The target is an archaeal helix-turn-helix type 11 domain-containing protein.

Target sequence: MIITMFYNMNNHDKKIIEFVKSKKVVTSSEVAKYLKISWNTADKYLLELAFEGKLERIKKEKVNLWVMK

Starting minibinder sequence: SKEELVKKLIKLVEKFAKKFLKRFLKIVKEDKENDKILIKLFLSNLKRRLKQIIKIVKKMIDDEELIKQFADALERMFERRRKYLYKFLEKQNQ

Predicted complex (target, then binder):
């Protein structure tokens, strides 16, 4: 109960987490294509999941990689 | 007691808020050119989550004074992070 106070997820968050679990490592572009949304929107969703501790961002020179935390 | 429950909940929220800030600082330090956008996003996300937590606690506790104490504590947590992050922006622009 208490933990769920911080981890309530919407539908697109659930899809992103499922996608990352399946692929192990994804880019913002891959998430954007998967959800059929803009790169900016996908990157925003991924950043918010990282703030919440559900994903980790690995920043490379030309791309952000996202993995399960 | 309800009073001790509220104290425990405040401590738990503070623990999560500290973790939120720690994760954010790692991200923004890697991406300093986007610091203003990232700080706005983080604060919006944190505020939204704190509001959700207050709604949940209101369902658990019927004591209005305890709910007010809880909400005030969370507002102070938010404002401390907001003030800290705007000082972070101020240093970046110098």
């Amino acid at each position: 109960m208490i933990i769920t106070m911080f981890y309530n997820m919407n539908n697109h968050d659930k899809k992103i987490i499922e996608f990352v679990k399946s692929k192990k490592v994804v880019t913002s572009s891959e998430v954007a294509k998967y959800l059929k949304i803009s790169w900016n929107t996908a990157d925003k969703y991924l950043l918010e999941l990282a703030f919440e501790g559900k994903l980790e961002r690995i920043k490379k020179e030309k791309v952000n990689l996202w993995v399960m935390k | 007691s309800k009073e001790e429950l509220v104290k425990k909940l405040i401590k738990l929220v503070e623990k999560f808020a500290k973790k939120f800030l720690k994760r954010f600082l790692k991200i923004v330090k890697e991406d300093k050119e986007n610091d203003k956008i990232l700080i706005k996003l983080f604060l919006s996300n944190l505020k939204r989550r704190l509001k959700q937590i207050i709604k949940i606690v209101k369902k658990m506790i019927d004591d209005e004074e305890l709910i007010k104490q809880f909400a005030d504590a969370l507002e102070r947590m938010f404002e401390r992070r907001r003030k800290y992050l705007y000082k972070f922006l101020e240093k970046q622009n110098q």

All structures and binding outcomes here were computed, and none has been checked by experiment.

The first step made the change Leu41Lys in the binder's second helix, and the modelled interface deteriorated. Leu41 had rested against the target's Lys44, Leu47, Glu48 and Phe51, whereas the lysine only grazed Asp43, Leu47 and Phe51. A charged tip was probably a poor substitute for leucine on this partly hydrophobic surface, and a new contact between binder Ile27 and target Leu47 did not make up for it. The starting design remained the reference, the design on which the next step was built.

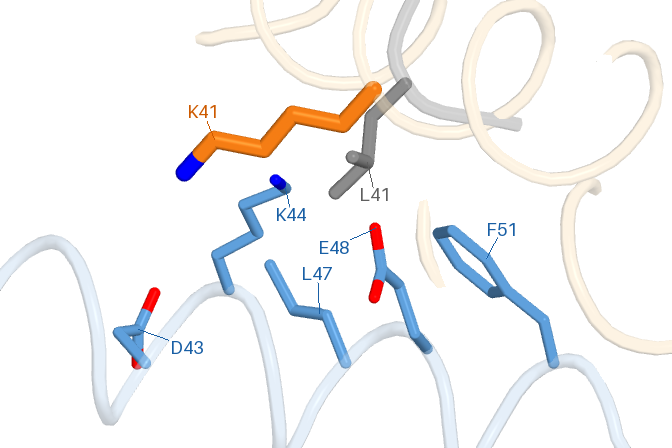
Leu41Lys is shown with the old side chain in gray, the new one in orange, and target Asp43, Lys44, Leu47, Glu48 and Phe51 in blue. Dashes in these pictures mark polar contacts in a single prediction; the discussion ignores those that don't recur across predictions.

With Ile27Val, Phe42Tyr and Asn45Asp together, the modelled interface deteriorated sharply, and the binder could no longer be placed reliably. In the reference, Ile27 of the first helix had touched target Ala50 and Phe51, while in the second helix Phe42 had met target Phe51 and Asn45 had hydrogen-bonded to target Glu52. Aspartate would be expected to repel that glutamate, and the other changes may have disturbed the packing around Phe51, but their effects could not be separated.

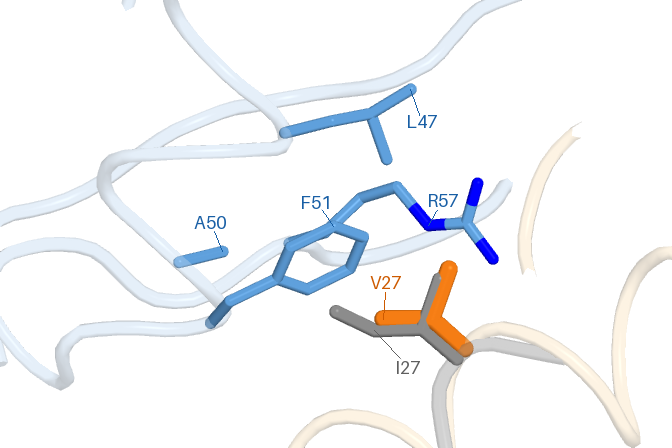
Ile27Val is shown with the variant overlaid on the earlier design's pose, near target Leu47, Ala50, Phe51 and Arg57.

The next step combined Leu9Glu, Phe24Trp and Arg48Gln, and the modelled interface deteriorated severely, leaving no trustworthy bound arrangement. The binder's Leu9 and Phe24, both in the first helix, had lain against target Ile2 and Phe51 respectively, and its Arg48 had formed a salt bridge with target Glu48. The step thus put a charge at a hydrophobic contact, enlarged an aromatic side chain and removed an ion pair. Any of these could have contributed.

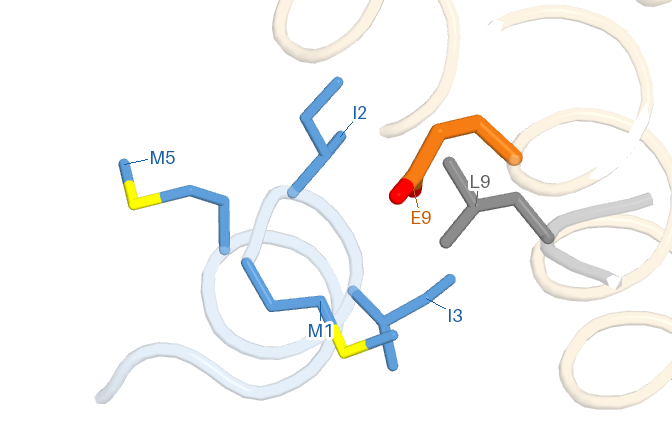
Leu9Glu appears beside target Met1, Ile2, Ile3 and Met5.

Val13Gly, in the first helix, improved the modelled interface and became the reference. Valine had pressed against target Phe6, which glycine hardly reached. Around it, binder Leu12 gained a contact with Phe6, binder Phe20 shifted from Phe6 to target Phe51, and binder Leu9 lost target Ile2. Glycine usually destabilizes a helix, so the benefit may have come from giving the neighboring side chains room to settle differently around the target's aromatic rings.

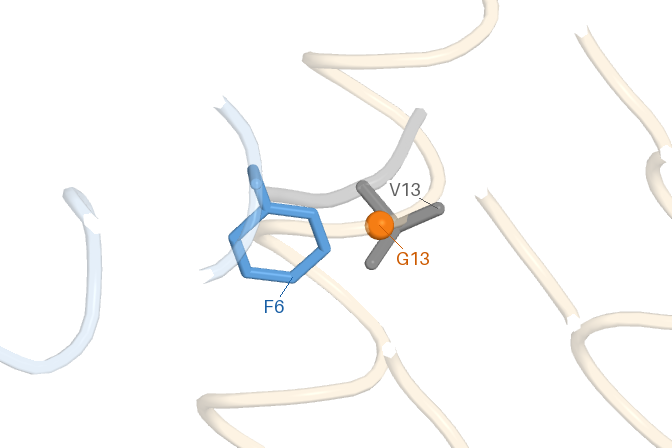
Val13Gly is shown next to target Phe6.

After Ile53Ala, in the second helix, the modelled interface was essentially unchanged. Alanine still reached target Met5 and Phe6, so a large side chain seemed unnecessary here. Binder Leu50 gained a contact with Phe6 and Leu9 regained target Ile2, while binder Leu12 lost Phe6 and Arg23 lost a hydrogen bond to the backbone of target Glu52. These shifts may have canceled out, and the reference kept its isoleucine.

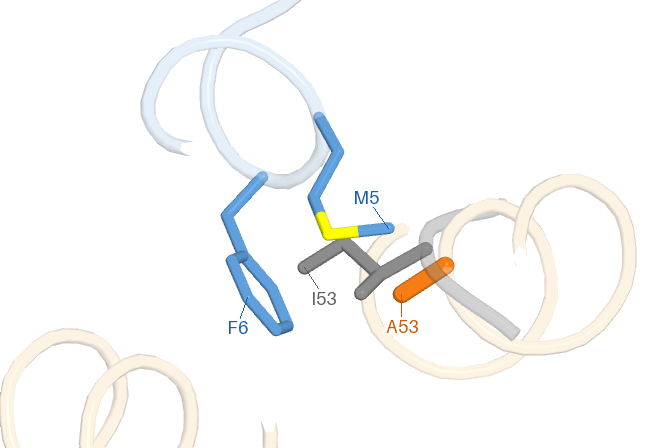
Ile53Ala is drawn with target Met5 and Phe6.

Phe20Tyr, Phe24Arg and Ile27Pro, all in the first helix, made the modelled interface deteriorate greatly. Each of the original residues had leaned on target Phe51, and the variant had no dependable position on the target. Arginine brought a charge into that hydrophobic cluster, tyrosine added a hydroxyl, and proline could have distorted the backbone where it had hydrogen-bonded to target Arg57. The step did not show which mattered most.

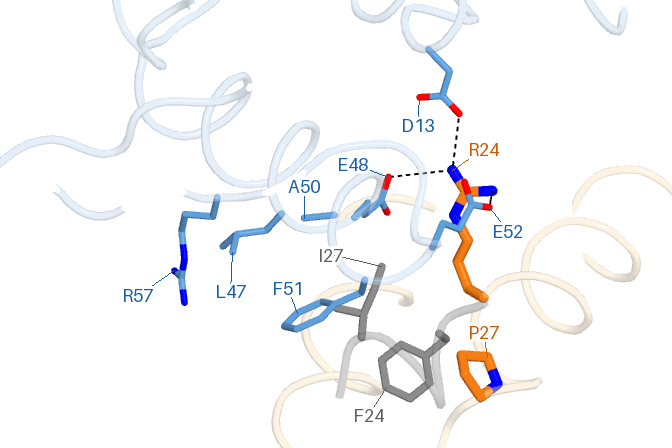
Phe24Arg and Ile27Pro are shown with target residues including Leu47, Ala50, Phe51, Glu52 and Arg57.

Ile27Thr was then tried alone, and the modelled interface deteriorated sharply. Isoleucine had covered target Ala50 and Phe51 while making the backbone hydrogen bond to Arg57; with threonine, the binder's placement was too uncertain to assign contacts. Threonine branches like isoleucine but is shorter and carries a hydroxyl, which suggested that this position needed hydrophobic bulk. That reading also fitted the valine and proline variants, although both had carried other changes.

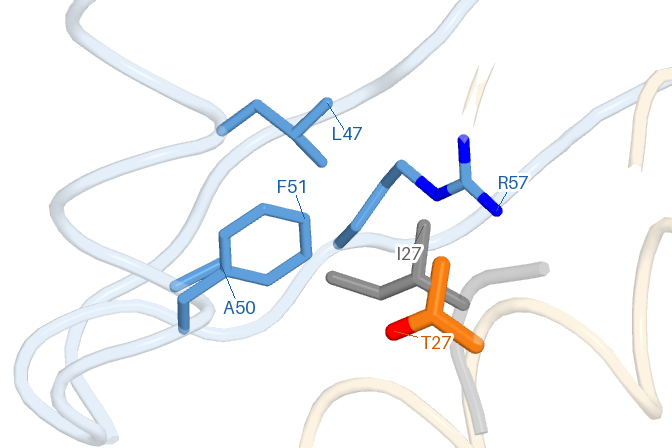
Ile27Thr appears with target Leu47, Ala50, Phe51 and Arg57.

Leu41Glu caused a large deterioration in the modelled interface. The glutamate formed a salt bridge with target Lys44 but gave up leucine's contacts with Leu47, Glu48 and Phe51. Elsewhere, binder Ile27 left target Ala50, binder Glu30 lost its salt bridge to target Arg57, and binder Asn45 lost its hydrogen bond to target Glu52. A complementary charge was apparently worth less than the nonpolar packing it replaced.

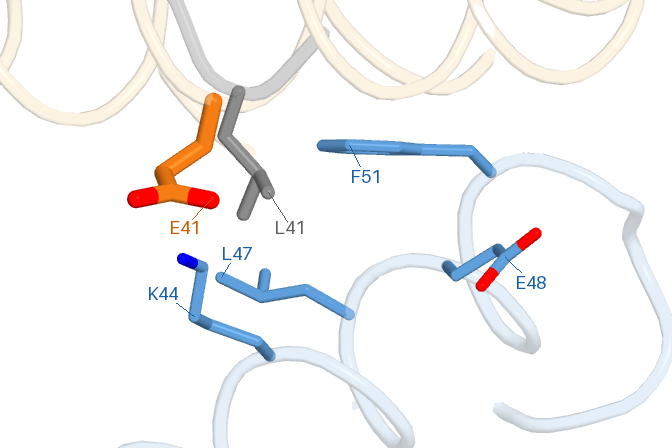
Leu41Glu is shown among target Lys44, Leu47, Glu48 and Phe51.

With Leu12Glu, in the first helix, the modelled interface held steady, and the change was not kept. Glutamate preserved leucine's contact with target Phe6 and also reached Ile2, while binder Leu9 picked up target Met5 and binder Glu30 met target Lys59. This position may have been exposed enough for the side chain's carbons to touch the target while its charge stayed in water.

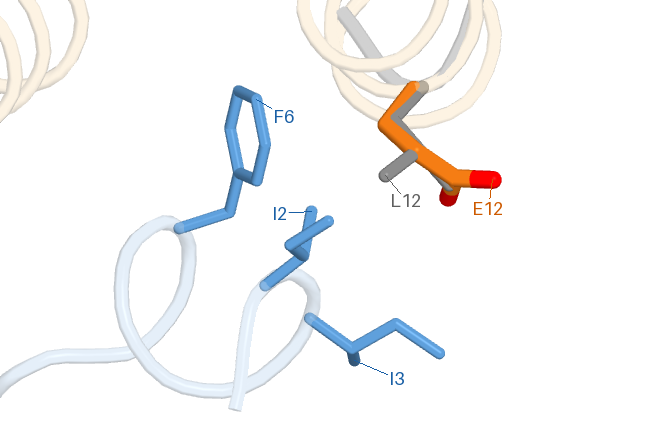
Leu12Glu is drawn beside target Ile2, Ile3 and Phe6.

Phe20Met improved the modelled interface and was carried forward alongside Gly13. From the first helix, methionine touched target Phe51 and Glu52, just as phenylalanine had. Binder Arg49 gained packing against Glu52, although binder Arg23 lost its hydrogen bond to that residue's backbone and binder Ile27 lost target Ala50. A flexible hydrophobic chain may have fitted beside Phe51 more easily than a rigid ring, but the contacts alone did not explain the gain.

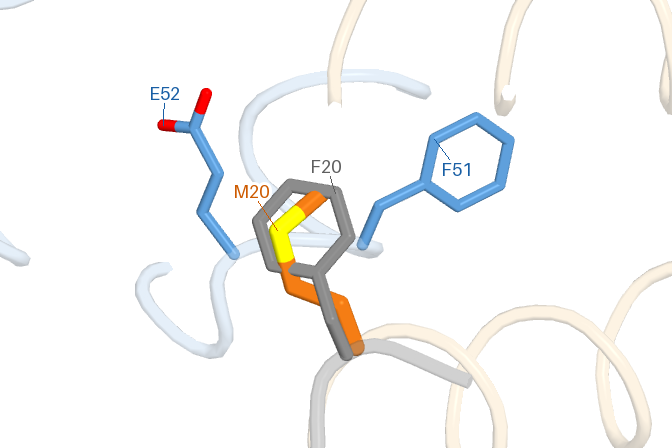
Phe20Met is shown against target Phe51 and Glu52.

When Leu41Phe was introduced, the modelled interface deteriorated. The ring retained leucine's partners on the target, Lys44, Leu47, Glu48 and Phe51, but its surroundings shifted. Binder Leu38 lost target Leu47 as Ile27 gained it, binder Met20 lost target Glu52, and binder Asn45 moved its hydrogen bond from Glu52 to Glu48. Hydrophobicity alone was therefore not enough at position 41, probably because the larger ring displaced its neighbors.

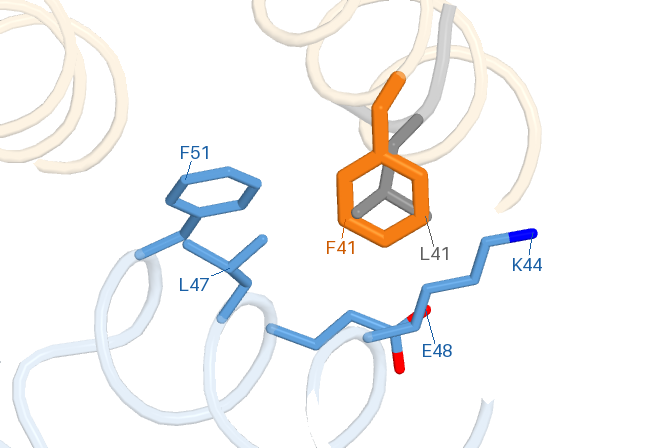
Leu41Phe appears with target Lys44, Leu47, Glu48 and Phe51.

Arg23Asn, Leu41Ile and Ile53Ala came in one step, and the modelled interface improved, so all three entered the reference. In the first helix, Arg23 had held its positive charge near target Lys69. Asparagine hydrogen-bonded to that lysine instead, keeping both the packing against target Phe51 and the hydrogen bond to its backbone, though it no longer touched Glu52 or Gly53. Binder Ile41 retained target Lys44 and Phe51 but released Leu47 and Glu48. Binder Ala53 reached target Met5 as well as Phe6, and the binder's Leu9, Ile27 and Leu50 gained target Met5, Leu47 and Phe6 respectively. Relief of charge repulsion was a plausible explanation, especially as Ile53Ala alone had been neutral in an earlier reference, but no variant isolated the source of the gain.

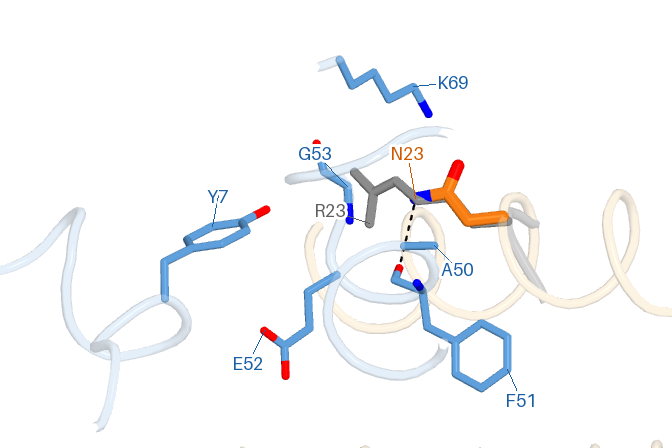
Arg23Asn is shown with target Tyr7, Ala50, Phe51, Glu52, Gly53 and Lys69.

Ile56Ser, farther along the second helix, left the modelled interface much as it was and was not retained. Serine touched target Met5 as isoleucine had. That a small polar residue could stand in for a larger hydrophobic one suggested that this contact depended little on bulk.

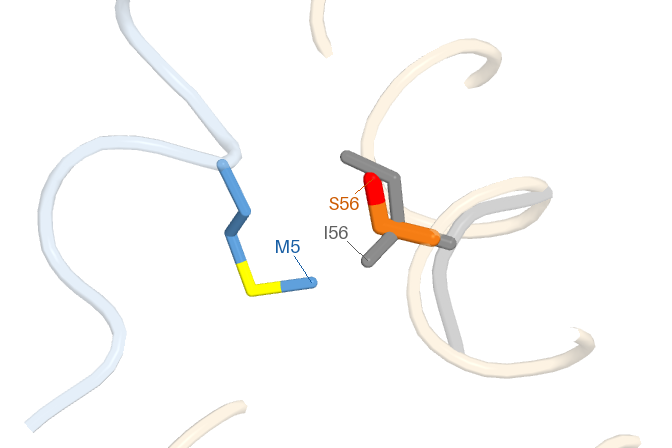
Ile56Ser is drawn next to target Met5.

Leu38Ile made no appreciable difference to the modelled interface, so leucine stayed. Early in the second helix, this side chain exchanged a contact with target Leu47 for one with Phe51. Both belong to the same hydrophobic patch, and the trade appeared to be roughly even.

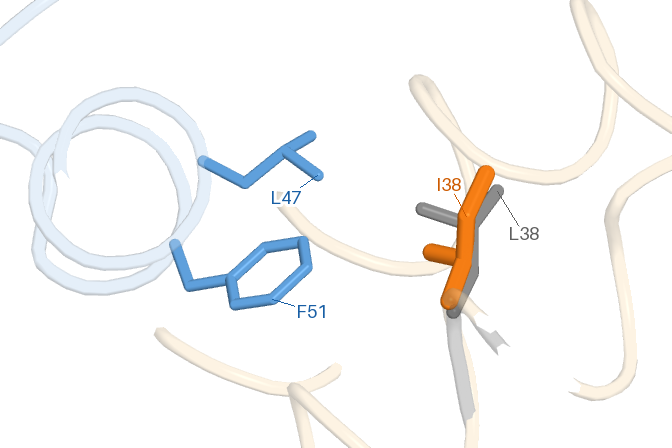
Leu38Ile appears beside target Leu47 and Phe51.

Following Ile37Ser, the modelled interface stayed about the same, and the reference stood. Neither side chain made lasting contact with the target from this second-helix position, which probably explained the tolerance. Binder Glu30 lost its packing against target Lys59 at no evident cost.

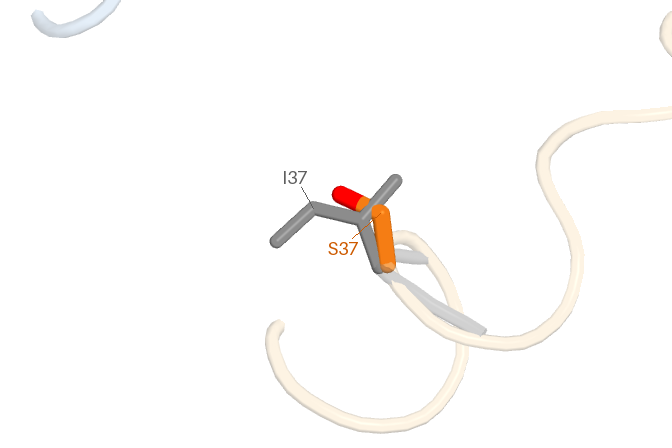
Ile37Ser is shown with no target residue near enough to be drawn.

Glu30Asp, at the end of the first helix, neither improved nor worsened the modelled interface noticeably and was not adopted. The shorter acid lost the salt bridge to target Arg57 and only brushed Lys59, while binder Met60 lost target Ile2. The bridge seemed dispensable, perhaps because the binder's neighboring Asp31 also paired with these basic residues.

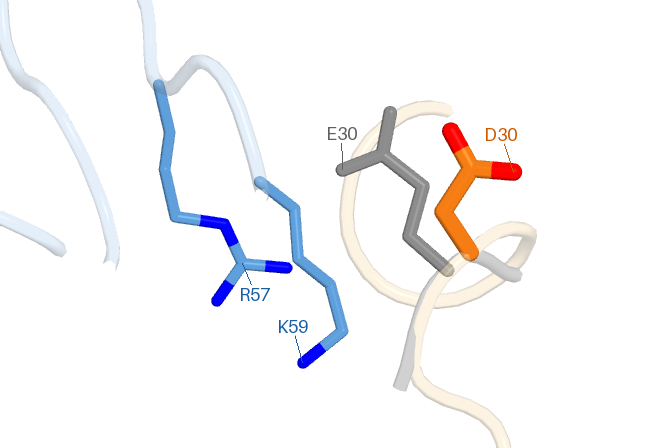
Glu30Asp is drawn with target Arg57 and Lys59.

With Phe24Trp on its own, the modelled interface remained level with the reference, which kept phenylalanine. Tryptophan still lay against target Phe51, binder Phe16 gained a contact with target Glu52, and binder Asn23 added a hydrogen bond to the backbone of target Ala50. The site appeared to accept a larger ring without benefiting from it. This made tryptophan a less likely sole cause of the earlier loss with Leu9Glu and Arg48Gln, although the surrounding sequence had since changed.

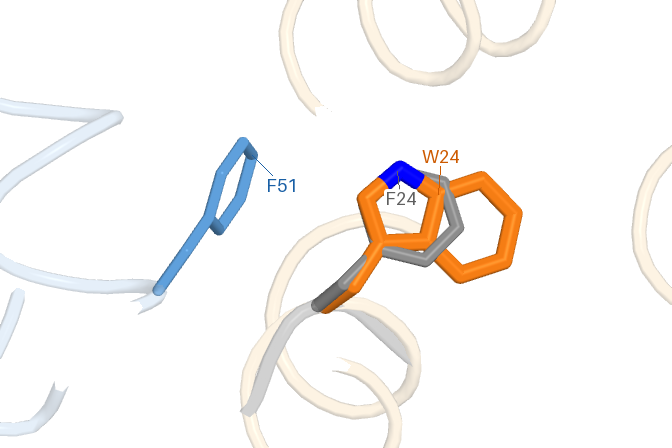
Phe24Trp is shown beside target Phe51.

Phe16Tyr, Met20Lys and Leu50Met were applied together, and the modelled interface deteriorated. Binder Tyr16 kept target Phe6, lost Tyr7 and hydrogen-bonded to Glu52. Binder Lys20 formed a salt bridge with the same glutamate but abandoned target Phe51, and binder Met50 did not maintain leucine's contact with Phe6. Binder Asn45 also lost its hydrogen bond to Glu52, and binder Glu30 disengaged from target Arg57 and Lys59. The new polar pairings may have competed with an existing one while sacrificing hydrophobic coverage, though no single change could be blamed.

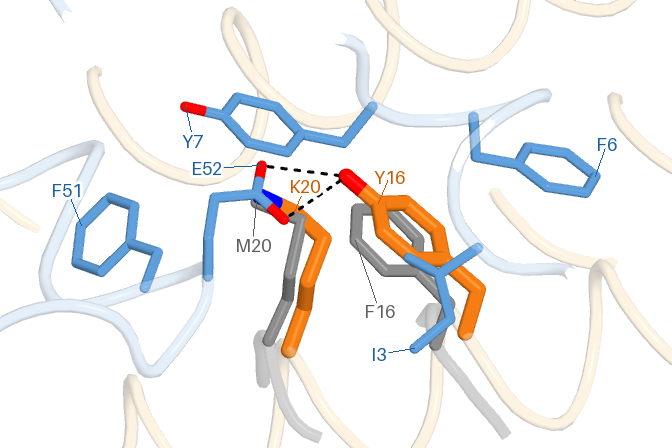
Phe16Tyr and Met20Lys appear with target Ile3, Phe6, Tyr7, Phe51 and Glu52.

The best design carried Val13Gly, Phe20Met, Arg23Asn, Leu41Ile and Ile53Ala. Its modelled interface was greatly improved over the start and was predicted with confidence.

Final sequence: SKEELVKKLIKLGEKFAKKMLKNFLKIVKEDKENDKILIKIFLSNLKRRLKQAIKIVKKMIDDEELIKQFADALERMFERRRKYLYKFLEKQNQ

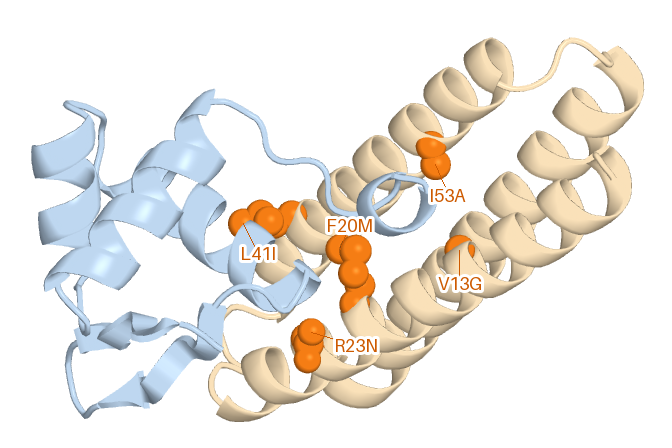
The whole final complex is shown with the target in pale blue, the binder in pale orange, and the side chains that differ from the start as orange spheres.

The predictions favored a binder that surrounded target Phe51 and nearby Leu47 with hydrophobic side chains at positions 20, 24, 27, 38, 41 and 42. Isoleucine suited position 27, methionine was preferred at 20, either phenylalanine or tryptophan served at 24, and leucine or isoleucine fitted at 38 and 41. The target's other hydrophobic patch, Ile2, Met5, Phe6 and Tyr7, was covered by binder Leu9, Phe16, Leu50, Ala53, Ile56 and Met60. It was more forgiving, favoring glycine over valine at binder position 13 and tolerating small residues at 53 and 56.

Around these patches, the favored design placed a neutral hydrogen-bonding residue at 23 near target Lys69, acids at 30 and 31 toward target Arg57 and Lys59, and Asn45, Arg48 and Arg49 toward the acidic surface around target Glu48 and Glu52, though few of these pairings were tested individually. The predictions argued against a small polar residue at 27, against either charge or an aromatic ring at 41, and against gaining a salt bridge at the expense of packing around target Phe51.